Substitutions in a minibinder against ribonuclease VapC

The target, ribonuclease VapC from Cyanophyceae: MGQLNLPDSARIYIDTSVVIYTIEVNPNYWQLLQPLWQKFQAGQVELITSELTLMESLVLPFRQSNINLITTYEQLLLSSVLQLIPVGLPILREAARLRATIPSLKTPDAIHAATAIATGCTQFLTNDGQLTVVTGLPVVILDEVLTS

The starting binder, a helical design of 68 residues: VTQEEAKELYKAFEEALKEARKNGDKEVEDEVLELFREYIIAFLFPDNRERRRKRLEEDERERRRRRR

Here is the predicted structure of the unmutated complex.
């Protein structure tokens, strides 16, 4: 099993899948993600995500009426220590540009990609291989790290 | 919380989760996950007790406003 490359002071974008794997304690990714969270807690890396991640994370907990799970997701994402980036006009404009140049890119992915680009992230942690088509996005596929 | 303490706690939670799933005991699984999530938040945000207290006070104030 490989390990994430986590240089000190790195700005690391995490997508919704990383958040879900963490909060729902996914056994396949838990060990891989522990160094990420340990370095984040120690202030050794910066973690960045989108307000869209909050929306995507809460859909299933709302459908299930799982108040405790909703609270836990909000405690993580609204912590102010994890950088939750607004989906504002600059992000939406960049997301539109990305979709215009990459016809297969869907709106949620474009918003995540635009957010990572705008914030200068040096890694984009995901399991969505479709994001690798975004030129200049430093995608790290979690399943590929696991098998390396 | 030290890295060694964190590793030991994660191992204990993983074992309890595995046992609950093996037995098909959904209620125990949910309790273990809830405790583990509380630990995760406490680890990531060491001053989480103060933030939790503030959030509970905000929720209570919101409920009072809605009842008025």
């Amino acid at each position: 099993m490989g390990q994430l490359n986590l240089p000190d002071s790195a700005r690391i974008y995490i997508d919704t899948s990383v958040v879900i794997y963490t909060i729902e304690v996914n056994p396949n990714y838990w060990q891989l993600l522990q160094p990420l969270w340990q370095k984040f807690q120690a202030g050794q890396v910066e973690l960045i995500t989108s307000e869209l991640t909050l929306m995507e994370s809460l859909v299933l907990p709302f459908r299930q009426s799982n108040i405790n799970l909703i609270t836990t997701y909000e405690q993580l994402l609204l912590s102010s220590v994890l950088q939750l980036i607004p989906v504002g006009l600059p992000i939406l404009r960049e997301a539109a540009r990305l979709r215009a140049t990459i016809p297969s890119l869907k709106t949620p992915d474009a918003i995540h990609a635009a957010t990572a680009i705008a914030t200068g992230c040096t890694q984009f942690l995901t399991n969505d291989g479709q994001l690798t088509v975004v030129t200049g996005l430093p995608v790290v596929i979690l399943d590929e790290v696991l098998t390396s | 919380v030290t890295q060694e303490e964190a590793k030991e706690l994660y191992k204990a939670f993983e074992e309890a989760l595995k046992e609950a799933r093996k037995n098909g005991d959904k209620e125990v699984e949910d309790e273990v996950l809830e405790l583990f999530r509380e630990y995760i938040i406490a680890f990531l945000f060491p001053d989480n007790r103060e933030r939790r207290r503030k959030r509970l006070e905000e929720d209570e104030r919101e409920r009072r406003r809605r009842r008025r």

The site is a largely helical face of the target. Its nonpolar side chains include Ile23, Val25, Trp30, Trp37, Phe40, Leu76 and Val81, with polar ones such as Gln38, Gln41 and Asn68 alongside. The starting binder meets it mostly through its second helix. All structures and binding effects here are computed, so they are plausible estimates and not measurements. Each variant is built on and compared with the parent, the best design up to that point.

The first variant changes tyrosine 10 to methionine and arginine 51 to asparagine. Binder Tyr10 rests against target Trp30, and Arg51 hydrogen-bonds to the backbone of target Ser79. Predicted affinity improves, and this variant becomes the parent. Met10 still touches Trp30, while Asn51 has no lasting contact. Binder Glu14 now lies against Trp30 and hydrogen-bonds to it and to target Gln31. The slimmer methionine may make room for this, but neither substitution can be credited alone.

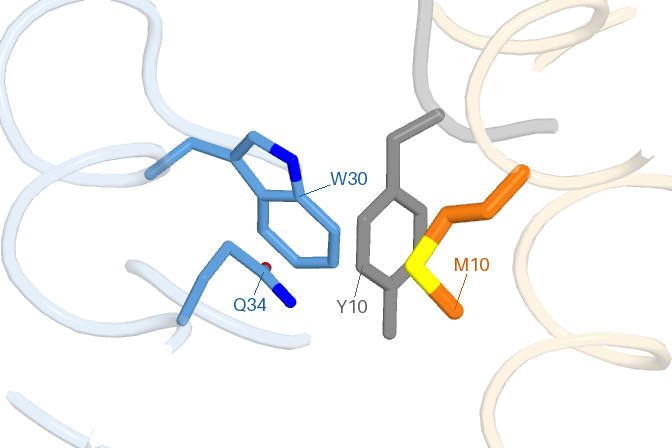
Tyrosine 10 to methionine near target Trp30 and Gln34, with the old side chain gray, the new one orange and target residues blue. Here and below, any dashes link polar atoms that lie close in one sampled model; the text follows the consensus of the predictions, so the two can differ.

Next is leucine 44 to phenylalanine, in the second helix, where the leucine touches target Trp37. With phenylalanine installed, the binder is expected to be inferior, and the parent stays. The ring reaches target Trp37, Gln38 and Gln41, and binder Phe45 gains Trp37. However, binder Phe43 loses target Gln38 and Phe45 loses target Val81. The extra bulk probably displaces its neighbors.

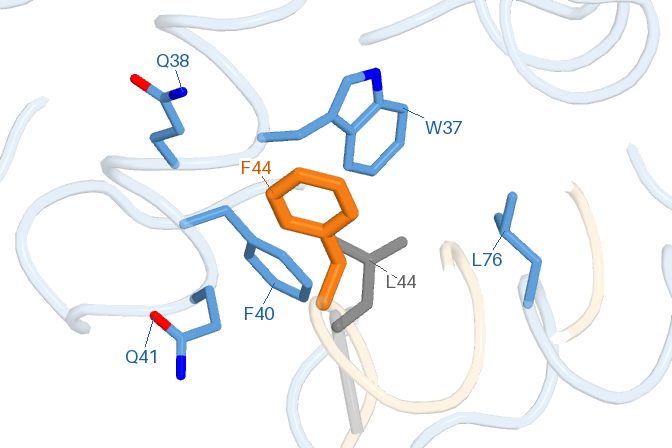
Leucine 44 to phenylalanine among target Trp37, Gln38, Phe40, Gln41 and Leu76.

Leucine 17 to histidine alters a first-helix residue that sits against target Val25. In silico, this should lower affinity sharply. His17 finds no stable partner, and binder Glu14 loses its hold on target Trp30 and Gln31. A polar ring is likely a poor match for the valine's methyl groups.

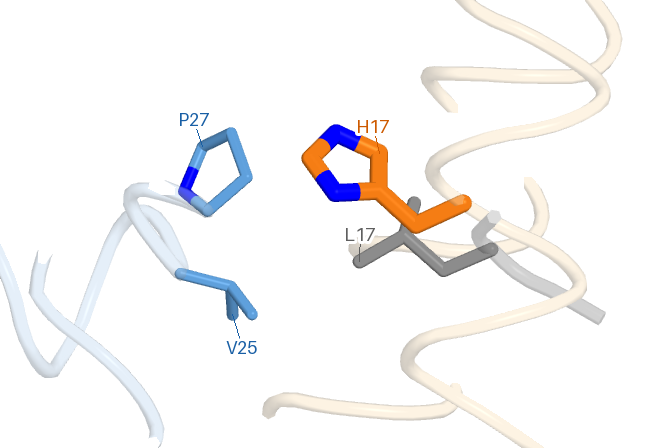
Leucine 17 to histidine beside target Val25 and Pro27.

Lysine 7 to glutamate comes together with phenylalanine 36 to proline. Binder Lys7 only grazes target Gln38, whereas Phe36 lies against target Val25 and Trp30. Here the pair greatly lowers predicted binding, and no reliable bound arrangement emerges. Proline removes the aromatic ring and lacks the backbone NH a helix needs, making it the likelier cause, though the charge reversal may contribute.

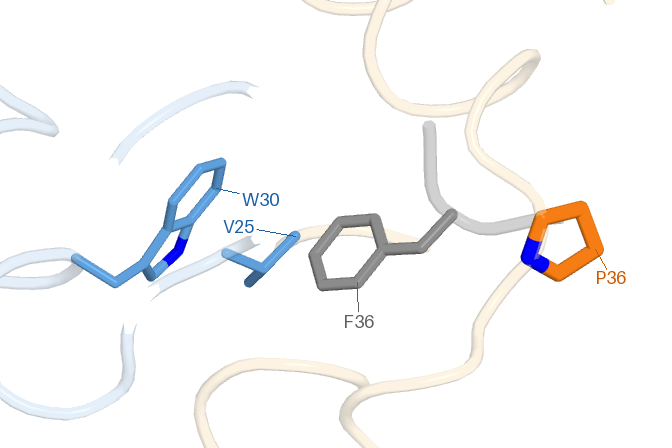
Phenylalanine 36 to proline beside target Val25 and Trp30.

Another variant combines phenylalanine 36 to isoleucine with phenylalanine 45 to leucine. Phe36 covers target Val25 and Trp30, while Phe45, in the loop after the second helix, meets target Phe40, Leu76, Ser79 and Val81. The pair is worth a look because it severely impairs modelled binding. The binder's placement becomes uncertain. Both replacements are hydrophobic, so size or shape presumably matters at one or both positions.

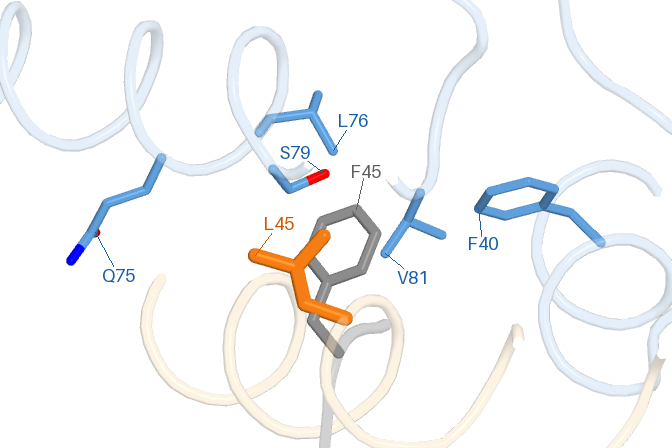
Phenylalanine 45 to leucine near target Phe40, Leu76, Ser79 and Val81.

Arginine 21 to isoleucine is paired with phenylalanine 43 to isoleucine. In the parent, Arg21 hydrogen-bonds to the backbone of target Glu24 and Val25, and Phe43 leans on target Gln38 and Gln41. By prediction, the pair seems to hurt binding badly, leaving no dependable complex to inspect. Isoleucine offers neither arginine's hydrogen-bond donors nor phenylalanine's flat face, and either loss could be responsible.

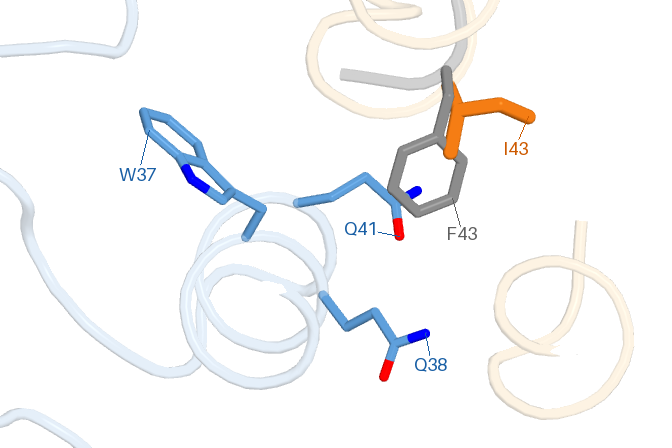
Phenylalanine 43 to isoleucine near target Trp37, Gln38 and Gln41.

Glutamate 14 to threonine and phenylalanine 43 to serine follow. Glu14 hydrogen-bonds to target Trp30 and Gln31, and Phe43 touches target Gln38 and Gln41. In silico, this variant's affinity declines steeply relative to the parent. It has no well-defined position on the target. Both new side chains may be too short to reach the old partners, but their effects cannot be separated.

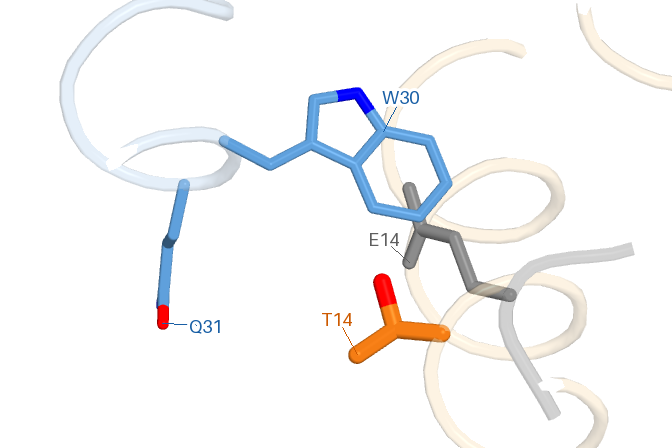
Glutamate 14 to threonine beside target Trp30 and Gln31.

Glutamate 14 to arginine, made alone, replaces the same partner of target Trp30 and Gln31. With arginine installed, the binder is predicted to be far inferior, and it cannot be placed with confidence. Glutamate can accept a hydrogen bond from the tryptophan's ring NH, whereas arginine is a donor of opposite charge. Taken with the threonine variant, this suggests a need for an acceptor with enough reach.

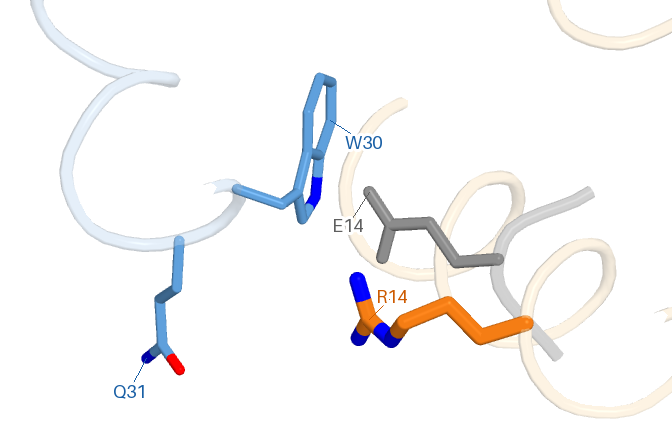
Glutamate 14 to arginine beside target Trp30 and Gln31.

Phenylalanine 43 to tryptophan changes the ring resting on target Gln38 and Gln41. In silico, it should raise affinity, and this variant becomes the parent. Trp43 keeps both glutamines, adds target Trp37 and hydrogen-bonds through its backbone to Gln41. Elsewhere, binder Gln3 bonds to the backbone of target Gln38, Leu33 reaches target Glu24, and Leu44 reaches target Phe40. The broader ring probably covers this patch more fully, consistent with the poor predictions for the pairs containing isoleucine or serine here.

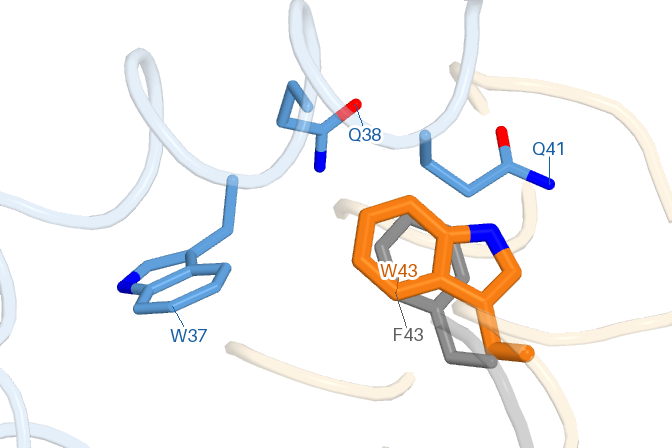
Phenylalanine 43 to tryptophan near target Trp37, Gln38 and Gln41.

Glutamate 34 to glutamine removes a charge from a second-helix residue that just brushes target Asn68. Here the substitution keeps computed binding about steady, and it is not adopted. Gln34 settles against Asn68, while the contacts of binder Gln3 with the target Gln38 backbone and of Leu33 with target Glu24 lapse. Either an acid or an amide appears acceptable beside the asparagine.

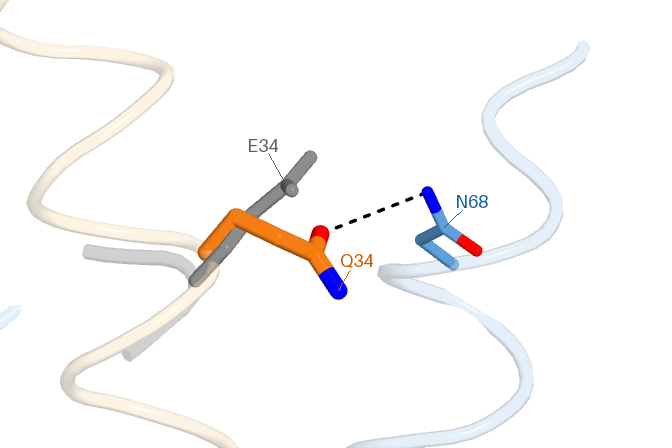
Glutamate 34 to glutamine beside target Asn68.

Phenylalanine 45 to leucine now appears on its own, at the residue spanning target Phe40, Leu76, Ser79 and Val81. It is instructive because it strongly impairs predicted binding. Leu45 retains only Ser79. Binder Glu14 gains a hydrogen bond to target Gln34, but Gln3 loses its bonds and Leu33 leaves target Glu24. Leucine seems too small to fill this hydrophobic patch, which could also account for the earlier pair containing it.

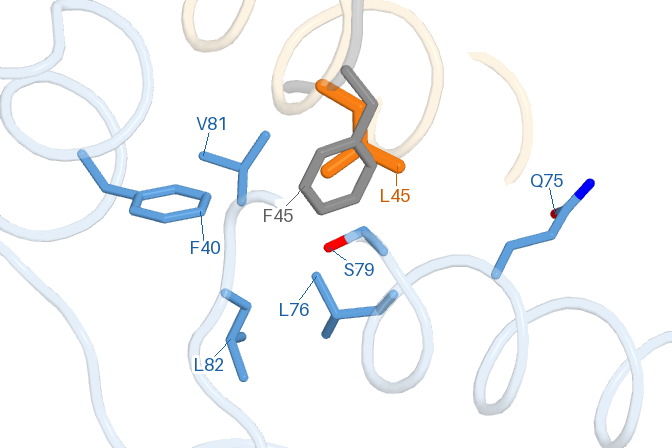
Phenylalanine 45 to leucine among target Phe40, Gln75, Leu76, Ser79, Val81 and Leu82.

Arginine 21 to tyrosine replaces the side chain bonded to the backbone of target Glu24 and Val25. In the prediction, it seems to hurt binding considerably. Tyr21 makes no persistent contact, and the links from binder Gln3 to target Gln38 and Leu33 to target Glu24 disappear. Arginine's flexible reach and multiple donors likely suit these backbone carbonyls in a way that neither tyrosine nor isoleucine can.

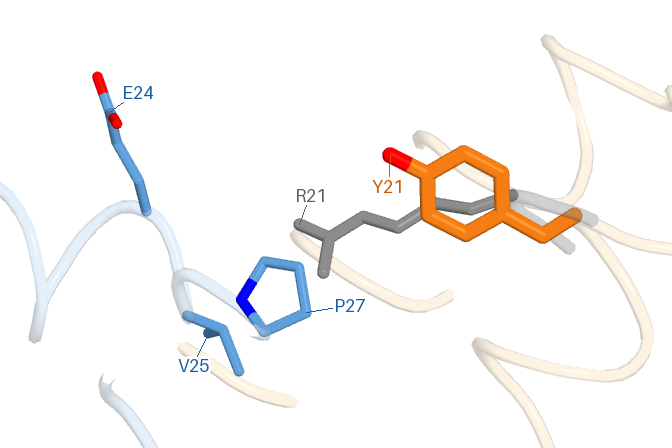
Arginine 21 to tyrosine near target Glu24, Val25 and Pro27.

Phenylalanine 36 to methionine singles out the ring lying against target Val25 and Trp30. In silico, affinity falls far below the parent's. Met36 keeps Val25 but loses Trp30, and binder Leu33 loses target Glu24. An aromatic ring may be needed to bridge the valine and tryptophan, a reading that also fits the proline and isoleucine variants.

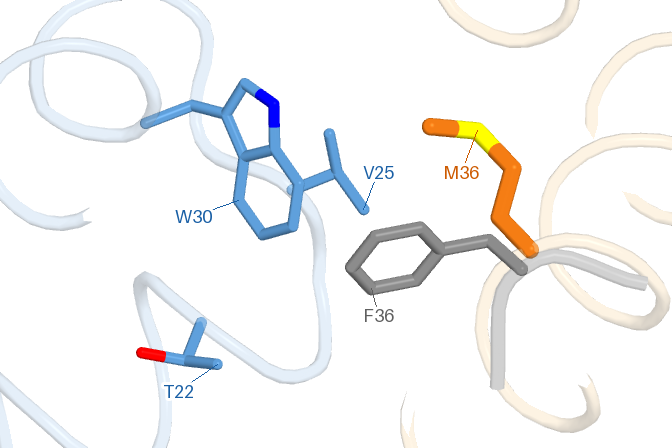
Phenylalanine 36 to methionine near target Thr22, Val25 and Trp30.

Glutamine 3 to histidine lies near the binder's N terminus, where the glutamine hydrogen-bonds to target Gln41 and the backbone of Gln38. With histidine installed, the binder is expected to be roughly equivalent, so the parent stays. His3 has no regular contact, and binder Leu33 and Leu44 lose target Glu24 and Gln41, respectively. The glutamine's bonds presumably add little, as is common at an edge where water competes.

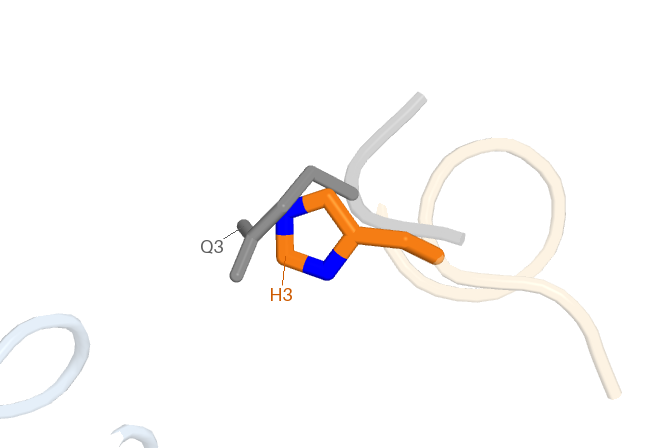
Glutamine 3 to histidine, with the old binder laid onto the new pose and no target residue close enough to be drawn.

Arginine 37 to histidine is combined with isoleucine 40 to phenylalanine, both in the second helix. Arg37 hydrogen-bonds to the backbone of target Ile23 and touches Ile23, Leu69 and Thr72, while Ile40 touches target Trp30. In silico, the pair should raise affinity, and this variant becomes the parent. His37 keeps the backbone bond and the contacts with Ile23 and Thr72, giving up Leu69. Binder Phe40 spreads across target Thr22, Trp30 and Trp37. Meanwhile binder Gln3 loses its bonds and Met10 leaves Trp30. Fuller packing against the tryptophans is a plausible explanation, but neither substitution is tested alone.

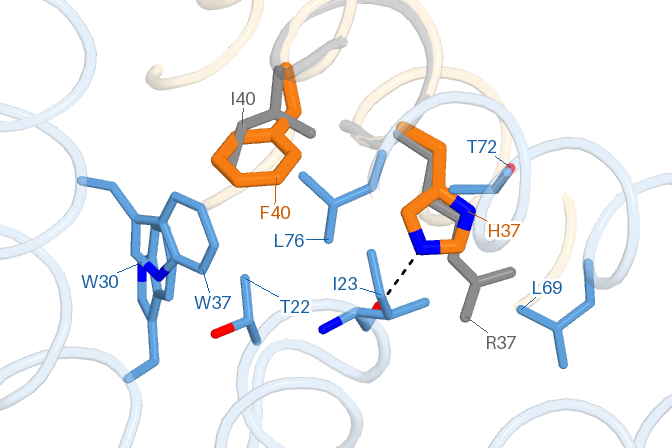
Arginine 37 to histidine and isoleucine 40 to phenylalanine near target Thr22, Ile23, Trp30, Trp37 and Thr72.

Asparagine 48 to lysine, in the loop, accompanies arginine 66 to valine, in the third helix. Neither original residue holds a contact with the target. Here the pair leaves predicted binding about level, and it is not kept. The new residues also stay clear of the target, which likely explains the indifference.

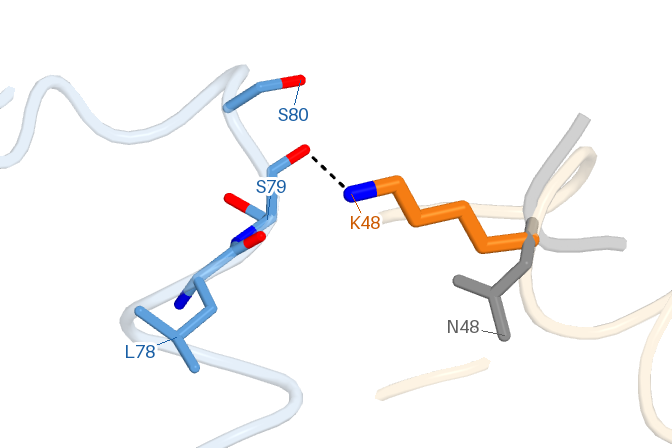
Asparagine 48 to lysine near target Leu78, Ser79 and Ser80.

The best design overall carries Met10, His37, Phe40, Trp43 and Asn51. It is predicted to bind far better than the starting design, and its interface is modelled with confidence.

Its sequence: VTQEEAKELMKAFEEALKEARKNGDKEVEDEVLELFHEYFIAWLFPDNRENRRKRLEEDERERRRRRR

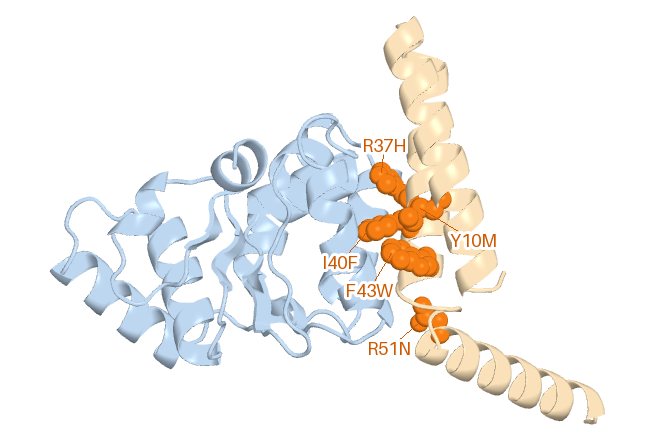
The final complex, with the target pale blue, the binder pale orange and side chains that differ from the start as orange spheres.

For this target, the predictions favor an aromatic core along the binder's second helix and the following loop. That means phenylalanine at 36 against target Val25 and Trp30, tryptophan at 43 against target Trp37, Gln38 and Gln41, and phenylalanine at 45 against target Phe40, Leu76 and Val81. Phenylalanine at 40, touching target Trp30 and Trp37, is favored together with histidine at 37, which bonds to the target Ile23 backbone. Leucine suits position 17, against target Val25, and position 44, against target Trp37. The key polar residues appear to be glutamate at 14, accepting a hydrogen bond from target Trp30, and arginine at 21, donating to the backbone of target Glu24 and Val25.

Binder positions 3, 34, 48 and 66 tolerate the substitutions tried. The predictions argue against giving up the rings at 36, 43 or 45, adding bulk at 44, placing a polar ring at 17, or removing the hydrogen-bonding groups at 14 and 21.